# Side-chain replacements in a minibinder against Group-specific protein

## The starting design

The starting design, a 94-residue minibinder, was modelled with its first and fourth helices lying against a largely helical surface of the target, Group-specific protein (possibly a single domain of it).

Target sequence: MEEIMFDPTAFDNLKVIVEGAVYDFDLHGDILVTDRKDMMDLASLSRIYHISFQLTEPFEPLVEATFSLSVDAKNLSGEILEVPQFTPGCEMKLAFSFPLEQPEVKCEEIETLMRSIWGKERMIMQKVSYEYNKQAISYHNKVEVLFQKAITEDHVDDLIAVISHMIETVRTIQHFLQK

Starting binder sequence: MSEEEKRKRKEFVILYYGYRMESLEQALKANGLPKLFEDVKEKIEELNAEEFEEYAEEVRKILRKESGMTKKMAEFFKKFLIRLNEKYKEGQES

The two are predicted to dock like this:
């Protein structure tokens, strides 16, 4: 009788290592961690870890980067049905949040910039928002980079490199916004 | 360094240590090794830096043998532990 199990150990192991890398940059003064969340949805048995940061120099324009790692029971259920032995994977998502003027013009340029940094085949999503009640409209853009590949413990070196690459992405976005 | 700056640094190191201990506990429990976490807590307080580095190597071996953790992942946990110990000691010196 085979045993079918949901095994979140890859998530917790990867979380420790990525969190460590991010805080090492903070400790050295390169970034400032601005948010950290570890959330569980008990109804769906899904879990999401977020860690967010900004650069300390230059501080402005403000660009907040977020690394997310998640596990979704729906994806796990599909894999269990097809394969008796199962190794769970995680979904990685990156986000970059910043104020933006003229989104109708700039969002296409931002998409091109993000694909130049993260790859032409990356799925890039942008969500532009503003506060209704303000006298002057100020837009905010959240750019998400989505990866199609499940992340396992074998990718730990790649994840650490991703943190460094996110820092460089923030710098690139800052330069773009200053033009 | 002013007294306020010393206090802020100590508070930062304490929070840093606490967050990292919380994450380590979660990971070791998920790997079926809650007693290893308790041992790590004890050894951080008991061992000097050289002794702790040797201990961290033993933890790496345990993780490889008993948790199914990959070689790369276990090596990163060893590095994590060494850094965690450094920050604990730094917080105690102030």
């Amino acid at each position: 009788m085979e045993e079918i199990m949901f095994d979140p150990t890859a998530f917790d192991n990867l979380k420790v290592i990525v969190e460590g890398a991010v805080y090492d940059f903070d400790l050295h003064g390169d970034i400032l961690v601005t948010d950290r969340k570890d959330m569980m949805d008990l109804a769906s048995l899904s879990r999401i870890y977020h860690i967010s940061f900004q650069l300390t120099e230059p501080f402005e324009p403000l660009v907040e980067a977020t690394f997310s790692l998640s596990v979704d029971a729906k994806n796990l259920s599909g894999e269990i049905l097809e394969v008796p032995q199962f190794t769970p994977g995680c979904e990685m998502k990156l986000a970059f949040s910043f104020p933006l003027e003229q989104p109708e013009v700039k969002c296409e340029e931002i998409e091109t910039l993000m694909r130049s940094i993260w790859g032409k085949e990356r799925m890039i999503m942008q969500k532009v928002s503003y506060e209704y009640n303000k006298q002057a409209i100020s837009y905010h853009n959240k750019v998400e980079v989505l990866f199609q590949k499940a992340i396992t413990e074998d990718h730990v070196d790649d994840l650490i490199a991703v943190i460094s690459h996110m820092i460089e992405t923030v710098r690139t976005i800052q330069h773009f916004l200053q033009k | 360094m002013s007294e306020e700056e010393k206090r802020k640094r100590k508070e930062f190191v304490i929070l840093y240590y606490g967050y990292r201990m919380e994450s380590l506990e979660q990971a070791l429990k998920a790997n079926g090794l809650p007693k290893l976490f308790e041992d790590v807590k004890e050894k951080i307080e008991e061992l000097n830096a050289e002794e702790f580095e040797e201990y961290a190597e033993e933890v790496r071996k345990i993780l490889r043998k008993e948790s199914g953790m990959t070689k790369k992942m276990a090596e990163f946990f060893k590095k994590f532990l060494i850094r965690l110990n450094e920050k604990y000691k730094e917080g105690q010196e102030s």

Binder helix 1 ran from F12, beside target L27, to N31, beside target T9 and N13, and made polar contacts with target K15, E19 and R36 along the way. Helix 4 placed M73, F76, F77 and F80 against a hydrophobic patch that included target V16, I17 and V156.

All structures and effects on binding described here were computed, and none was measured. Each variant was compared with the template, meaning the best design up to that point, and every replacement was made in the binder.

## Contacts around target N13 and I17

The complex bearing M73->R was predicted to be looser than that of the template. Binder M73 had nestled among target N13, L14, I17, E153 and V156, whereas the arginine variant could not be placed reliably. A charged group was probably hard to accommodate in this partly hydrophobic site, even with target E153 nearby.

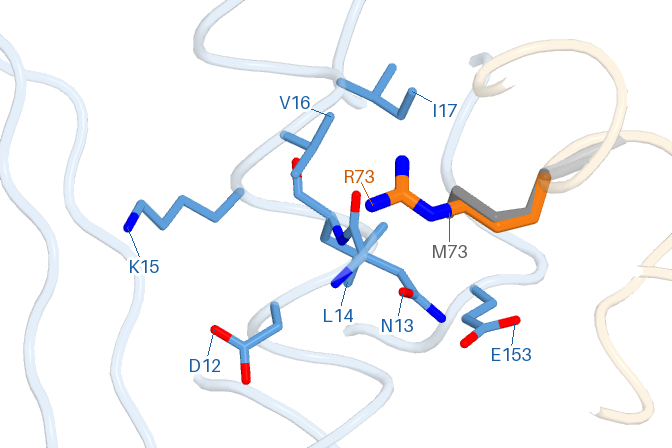
M73->R laid onto the template's pose, with the old side chain in gray, the new in orange and target residues, including N13, L14, I17 and E153, in blue. Here and below, any dashes link polar atoms that lie close in one sampled model; the text counts only contacts that most of the models share.

In predicted binding, F12->Y together with F77->I made the binder inferior to the template. Binder F12 had rested on target L27, and F77 on target N13, V16 and I17. No dependable arrangement emerged for the variant, and the effect of the added hydroxyl could not be separated from that of exchanging a flat ring for a branched chain.

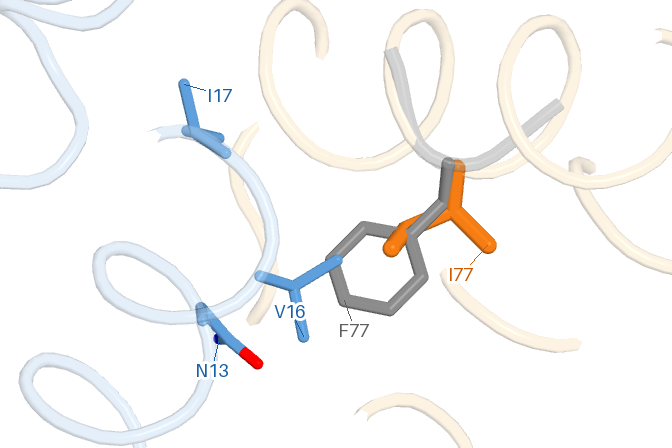
F77->I with target N13, V16 and I17.

Introducing N31->E was expected to lower binding. The binder's asparagine had touched target T9 and hydrogen-bonded to target N13, and with glutamate the binding mode became uncertain. A longer, charged side chain that cannot donate a hydrogen bond may have been a poor substitute for the amide.

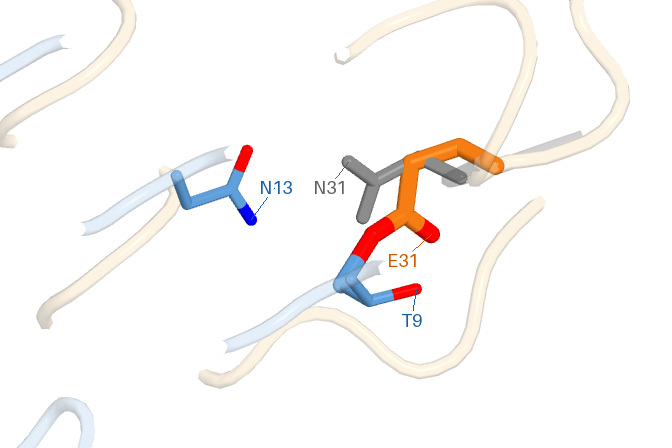
N31->E with target T9 and N13.

With F76->A, the modelled complex was much tighter, and this variant became the template. The phenylalanine had contacted target I17, V156, D157 and I160, of which alanine kept I17 and V156. Binder F80 now reached target I17, while binder K72 gave up its contact with target V156 and its salt bridge to D157 and lay against D154. The bulky ring may have prevented helix 4 from settling well, despite touching more of the target.

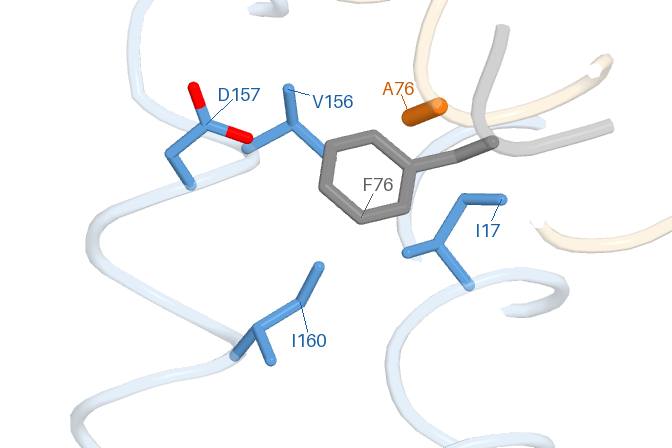
F76->A with target I17, V156, D157 and I160.

## The central face and the end of helix 1

The pair R9->M and F80->L left the binder inferior to the template in computed binding. Binder R9 had only grazed target L27, and methionine found no lasting partner. Leucine preserved the contacts of F80 with target V16 and I17. Binder S23 and A27 gained contact with target V16, while binder R83 stopped packing against target D24. These mixed changes did not clearly explain the result or implicate either replacement.

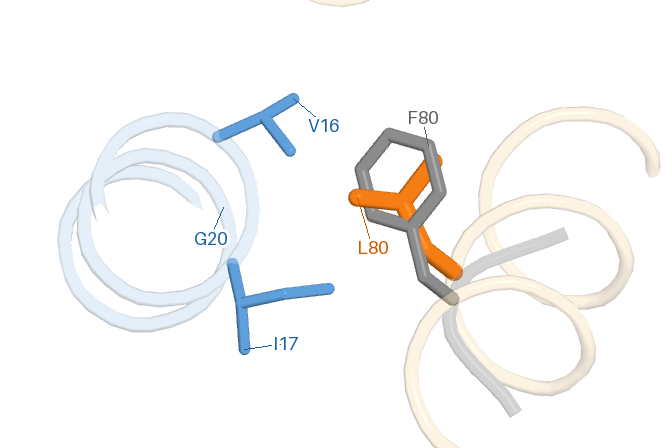
F80->L with target V16, I17 and G20.

Introducing Y19->H was predicted to lower binding sharply. In this template, binder Y19 had only brushed target E19, Y23 and R36, yet the histidine variant had no well-defined position on the target. Such light contacts did not account for so large an effect.

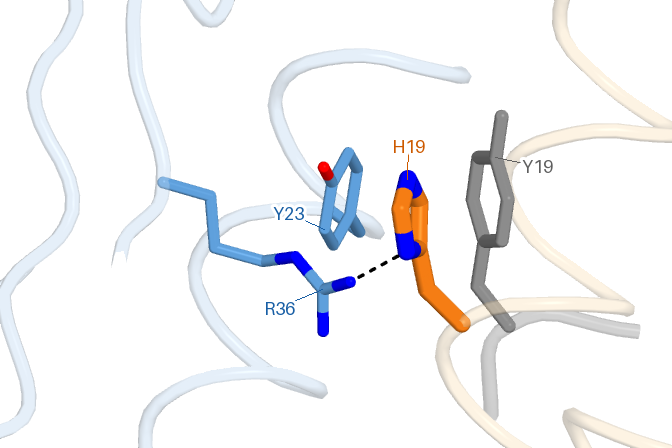
Y19->H with target Y23 and R36.

The complex carrying A30->I was computed to be looser than that of the template. Isoleucine kept the alanine's contact with target D12 and added target P8. Elsewhere, binder F80 gained target G20, and binder R83 lost its packing on target D24. The larger side chain may have shifted the binder enough to outweigh the added contacts.

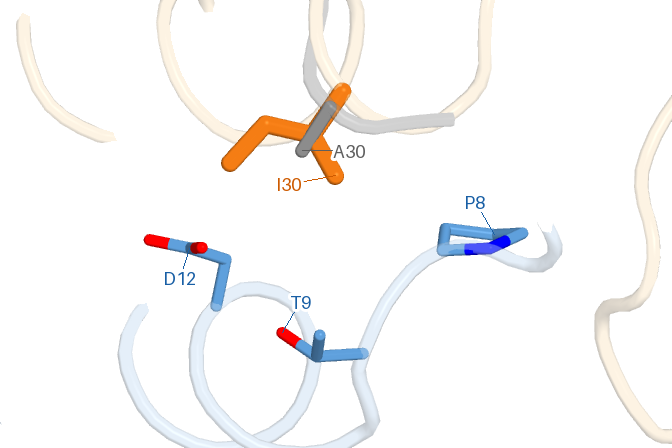
A30->I with target P8, T9 and D12.

In terms of predicted binding, N31->L made the binder far inferior to the template. Leucine is close to asparagine in size but cannot hydrogen-bond to target N13 through its side chain, and the variant yielded no trustworthy placement. This suggested that polarity mattered here.

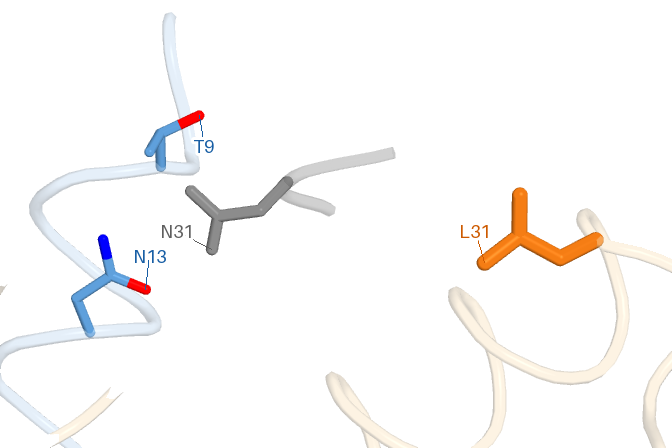
N31->L laid onto the template's pose, with target T9 and N13.

Introducing N31->P was expected to reduce binding greatly, and the binder's position was again unresolved. Proline removes the amide that bonded to target N13 and may also have distorted the end of helix 1. Together, the glutamate, leucine and proline variants pointed to a specific role for asparagine.

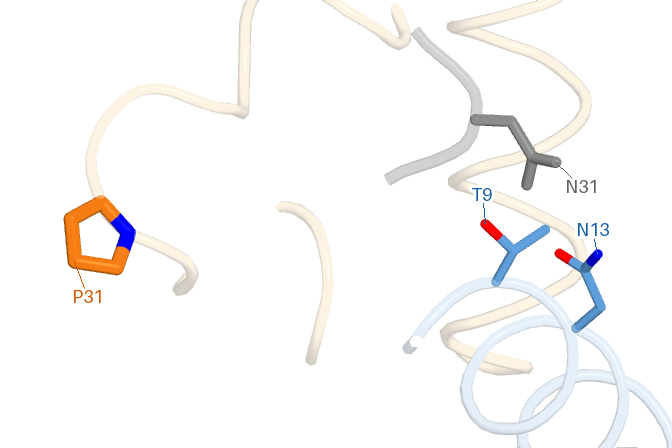
N31->P laid onto the template's pose, with target T9 and N13.

## Along the target helix from V16 to L27

The complex bearing F80->T was predicted to be tighter, and the replacement joined F76->A in the template. Phenylalanine had packed against target V16 and I17, which threonine only skimmed, and no other contacts changed. Relief of crowding was a plausible reason. Leucine had retained that packing in a lower-ranked variant, although the accompanying R9->M clouded the comparison.

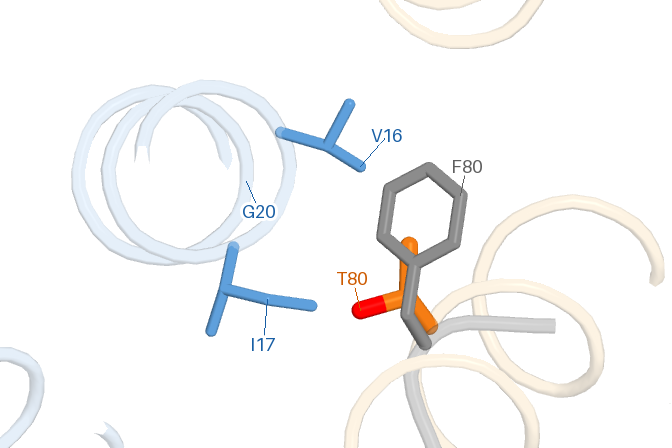
F80->T with target V16, I17 and G20.

Combining Y19->H with K87->L made the binder far superior in modelled binding, and both replacements were carried forward. Binder Y19 had leaned on target R36; histidine kept that contact and also packed against and hydrogen-bonded to target Y23. Leucine touched target L27 more lightly than the lysine had. Helix 1 gained further contacts, with binder R9 hydrogen-bonding to the backbone of target L27, binder V13 packing on the same residue, and binder R20 forming a salt bridge with target D24.

Closer engagement of helix 1 could explain the gain, but neither replacement could be credited alone. Y19->H had been strongly unfavorable in the earlier template, so its effect apparently depended on binder T80, L87 or both.

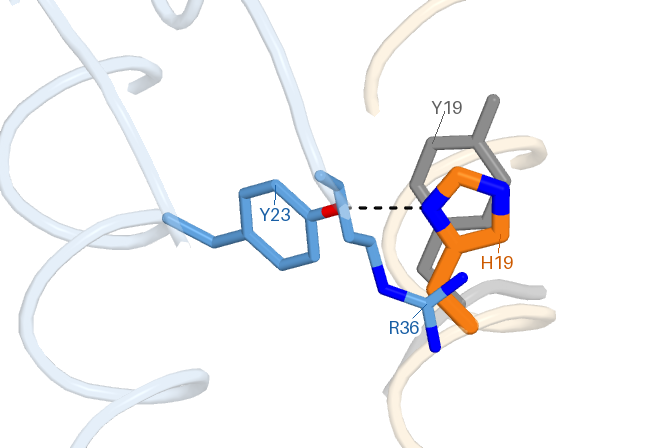
Y19->H, from the variant also carrying K87->L, with target Y23 and R36.

Introducing M73->E was predicted to weaken binding severely. Methionine had still occupied the site lined by target N13, L14, I17, E153 and V156, and the variant gave no credible binding mode. Burying a carboxylate beside target E153 was probably costly. As arginine had also fared poorly, the site appeared to prefer an uncharged, hydrophobic side chain.

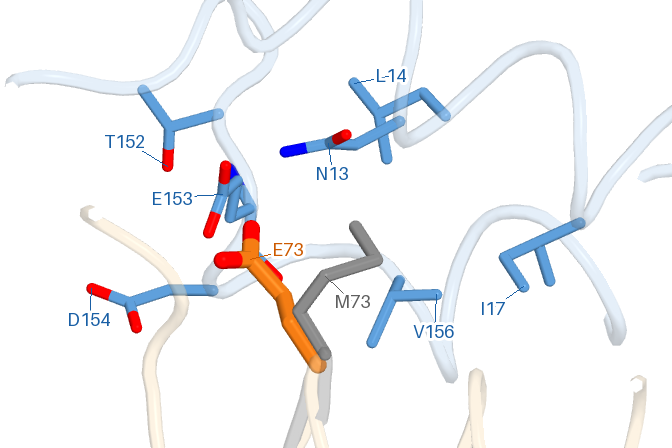
M73->E laid onto the template's pose, with target residues including N13, L14, I17, E153 and V156.

## The target strands and the neighboring helix

The complex with H19->E was computed to be about as tight as that of the template, which was retained. Like histidine, glutamate hydrogen-bonded to target Y23 and packed against Y23 and R36. Target R36 lost its salt bridge to binder E22 but gained a hydrogen bond with binder S23, an exchange that may have balanced out.

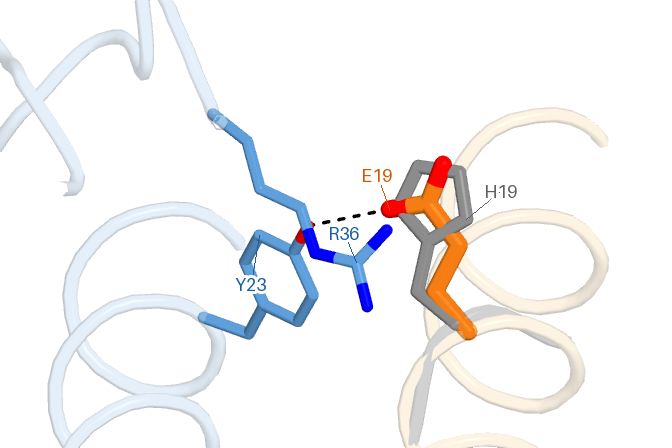
H19->E with target Y23 and R36.

In expected binding, Q26->R put the binder on par with the template and was not adopted. Glutamine had hydrogen-bonded to target K15 and R47. Arginine formed a salt bridge with target D38 but brought its positive charge close to those same basic residues, so attraction and repulsion plausibly cancelled.

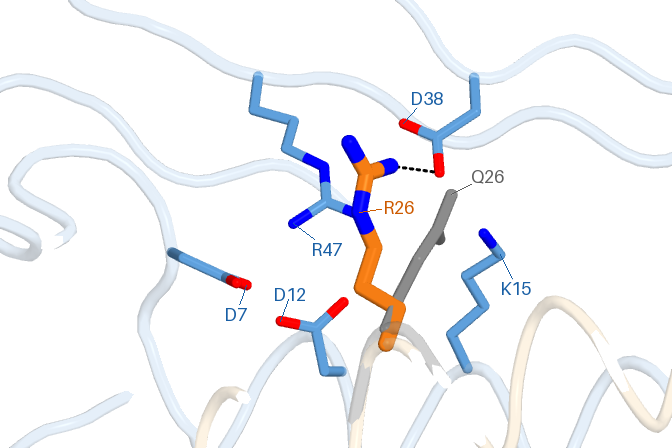
Q26->R with target D7, D12, K15, D38 and R47.

Introducing E22->R left predicted binding essentially intact, and the template was unchanged. The salt bridge to target R36 disappeared, arginine made no persistent contact, and binder Q26 lost its hydrogen bond to target R47. These polar links seemed to contribute little, as is common where water can compete for them.

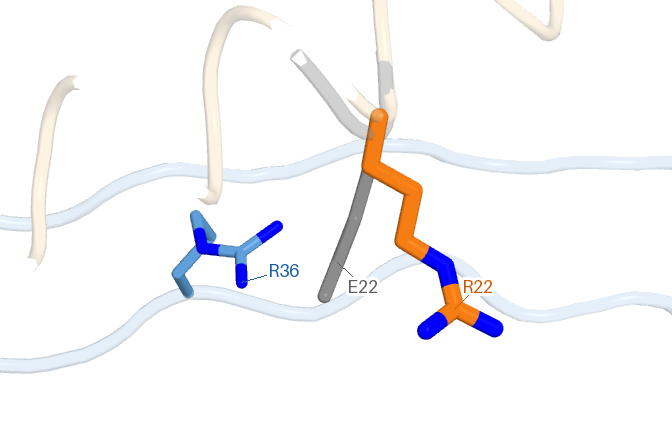
E22->R with target R36.

The complex bearing F77->L was predicted to differ little in strength from that of the template, and phenylalanine was kept. Leucine maintained contact with target V16 and I17 but not N13, and binder E22 lost its salt bridge to target R36. Covering the hydrophobic pair apparently did not require an aromatic ring. The earlier isoleucine variant differed in side-chain shape, in template and in carrying F12->Y, any of which could explain its poorer result.

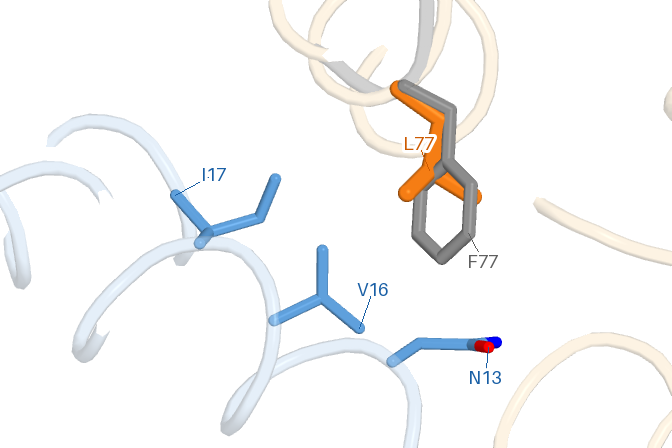
F77->L with target N13, V16 and I17.

## The interface as a whole

The best design of the series carried Y19->H, F76->A, F80->T and K87->L. It ranked far above the starting design in predicted binding, and its interface was modelled with confidence.

Final binder sequence: MSEEEKRKRKEFVILYYGHRMESLEQALKANGLPKLFEDVKEKIEELNAEEFEEYAEEVRKILRKESGMTKKMAEAFKKTLIRLNELYKEGQES

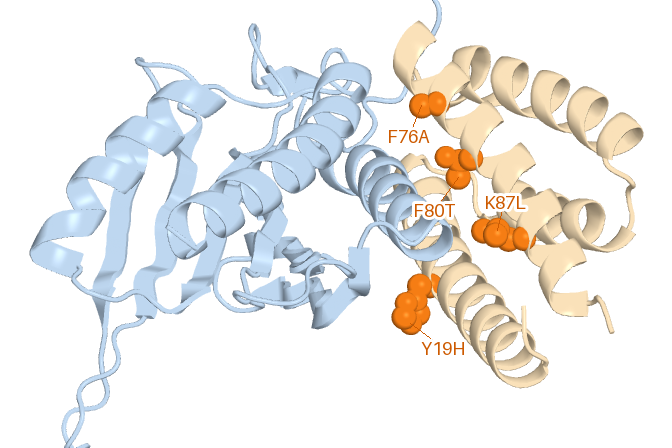
The whole final complex, with the target in pale blue, the binder in pale orange and the side chains that differ from the start as orange spheres.

On binder helix 4, the predictions favored hydrophobic anchors with small neighbors. Methionine at position 73 filled the site between target L14, I17 and V156, and either phenylalanine or leucine at 77 covered target V16 and I17. Alanine at 76 and threonine at 80 were preferred to aromatic rings.

On binder helix 1, they favored asparagine at 31, hydrogen-bonded to target N13, and alanine over isoleucine at 30. Histidine or glutamate at 19 supplied a hydrogen bond to target Y23 when binder T80 and L87 were present. The best design also engaged target L27 through R9 and V13, and target D24 through R20 and R83, although these contacts were not tested individually. Binder positions 22 and 26 each tolerated arginine. The predictions argued against either charge at 73, loss of the amide at 31, and bulky side chains at 30, 76 or 80, even where they touched more of the target.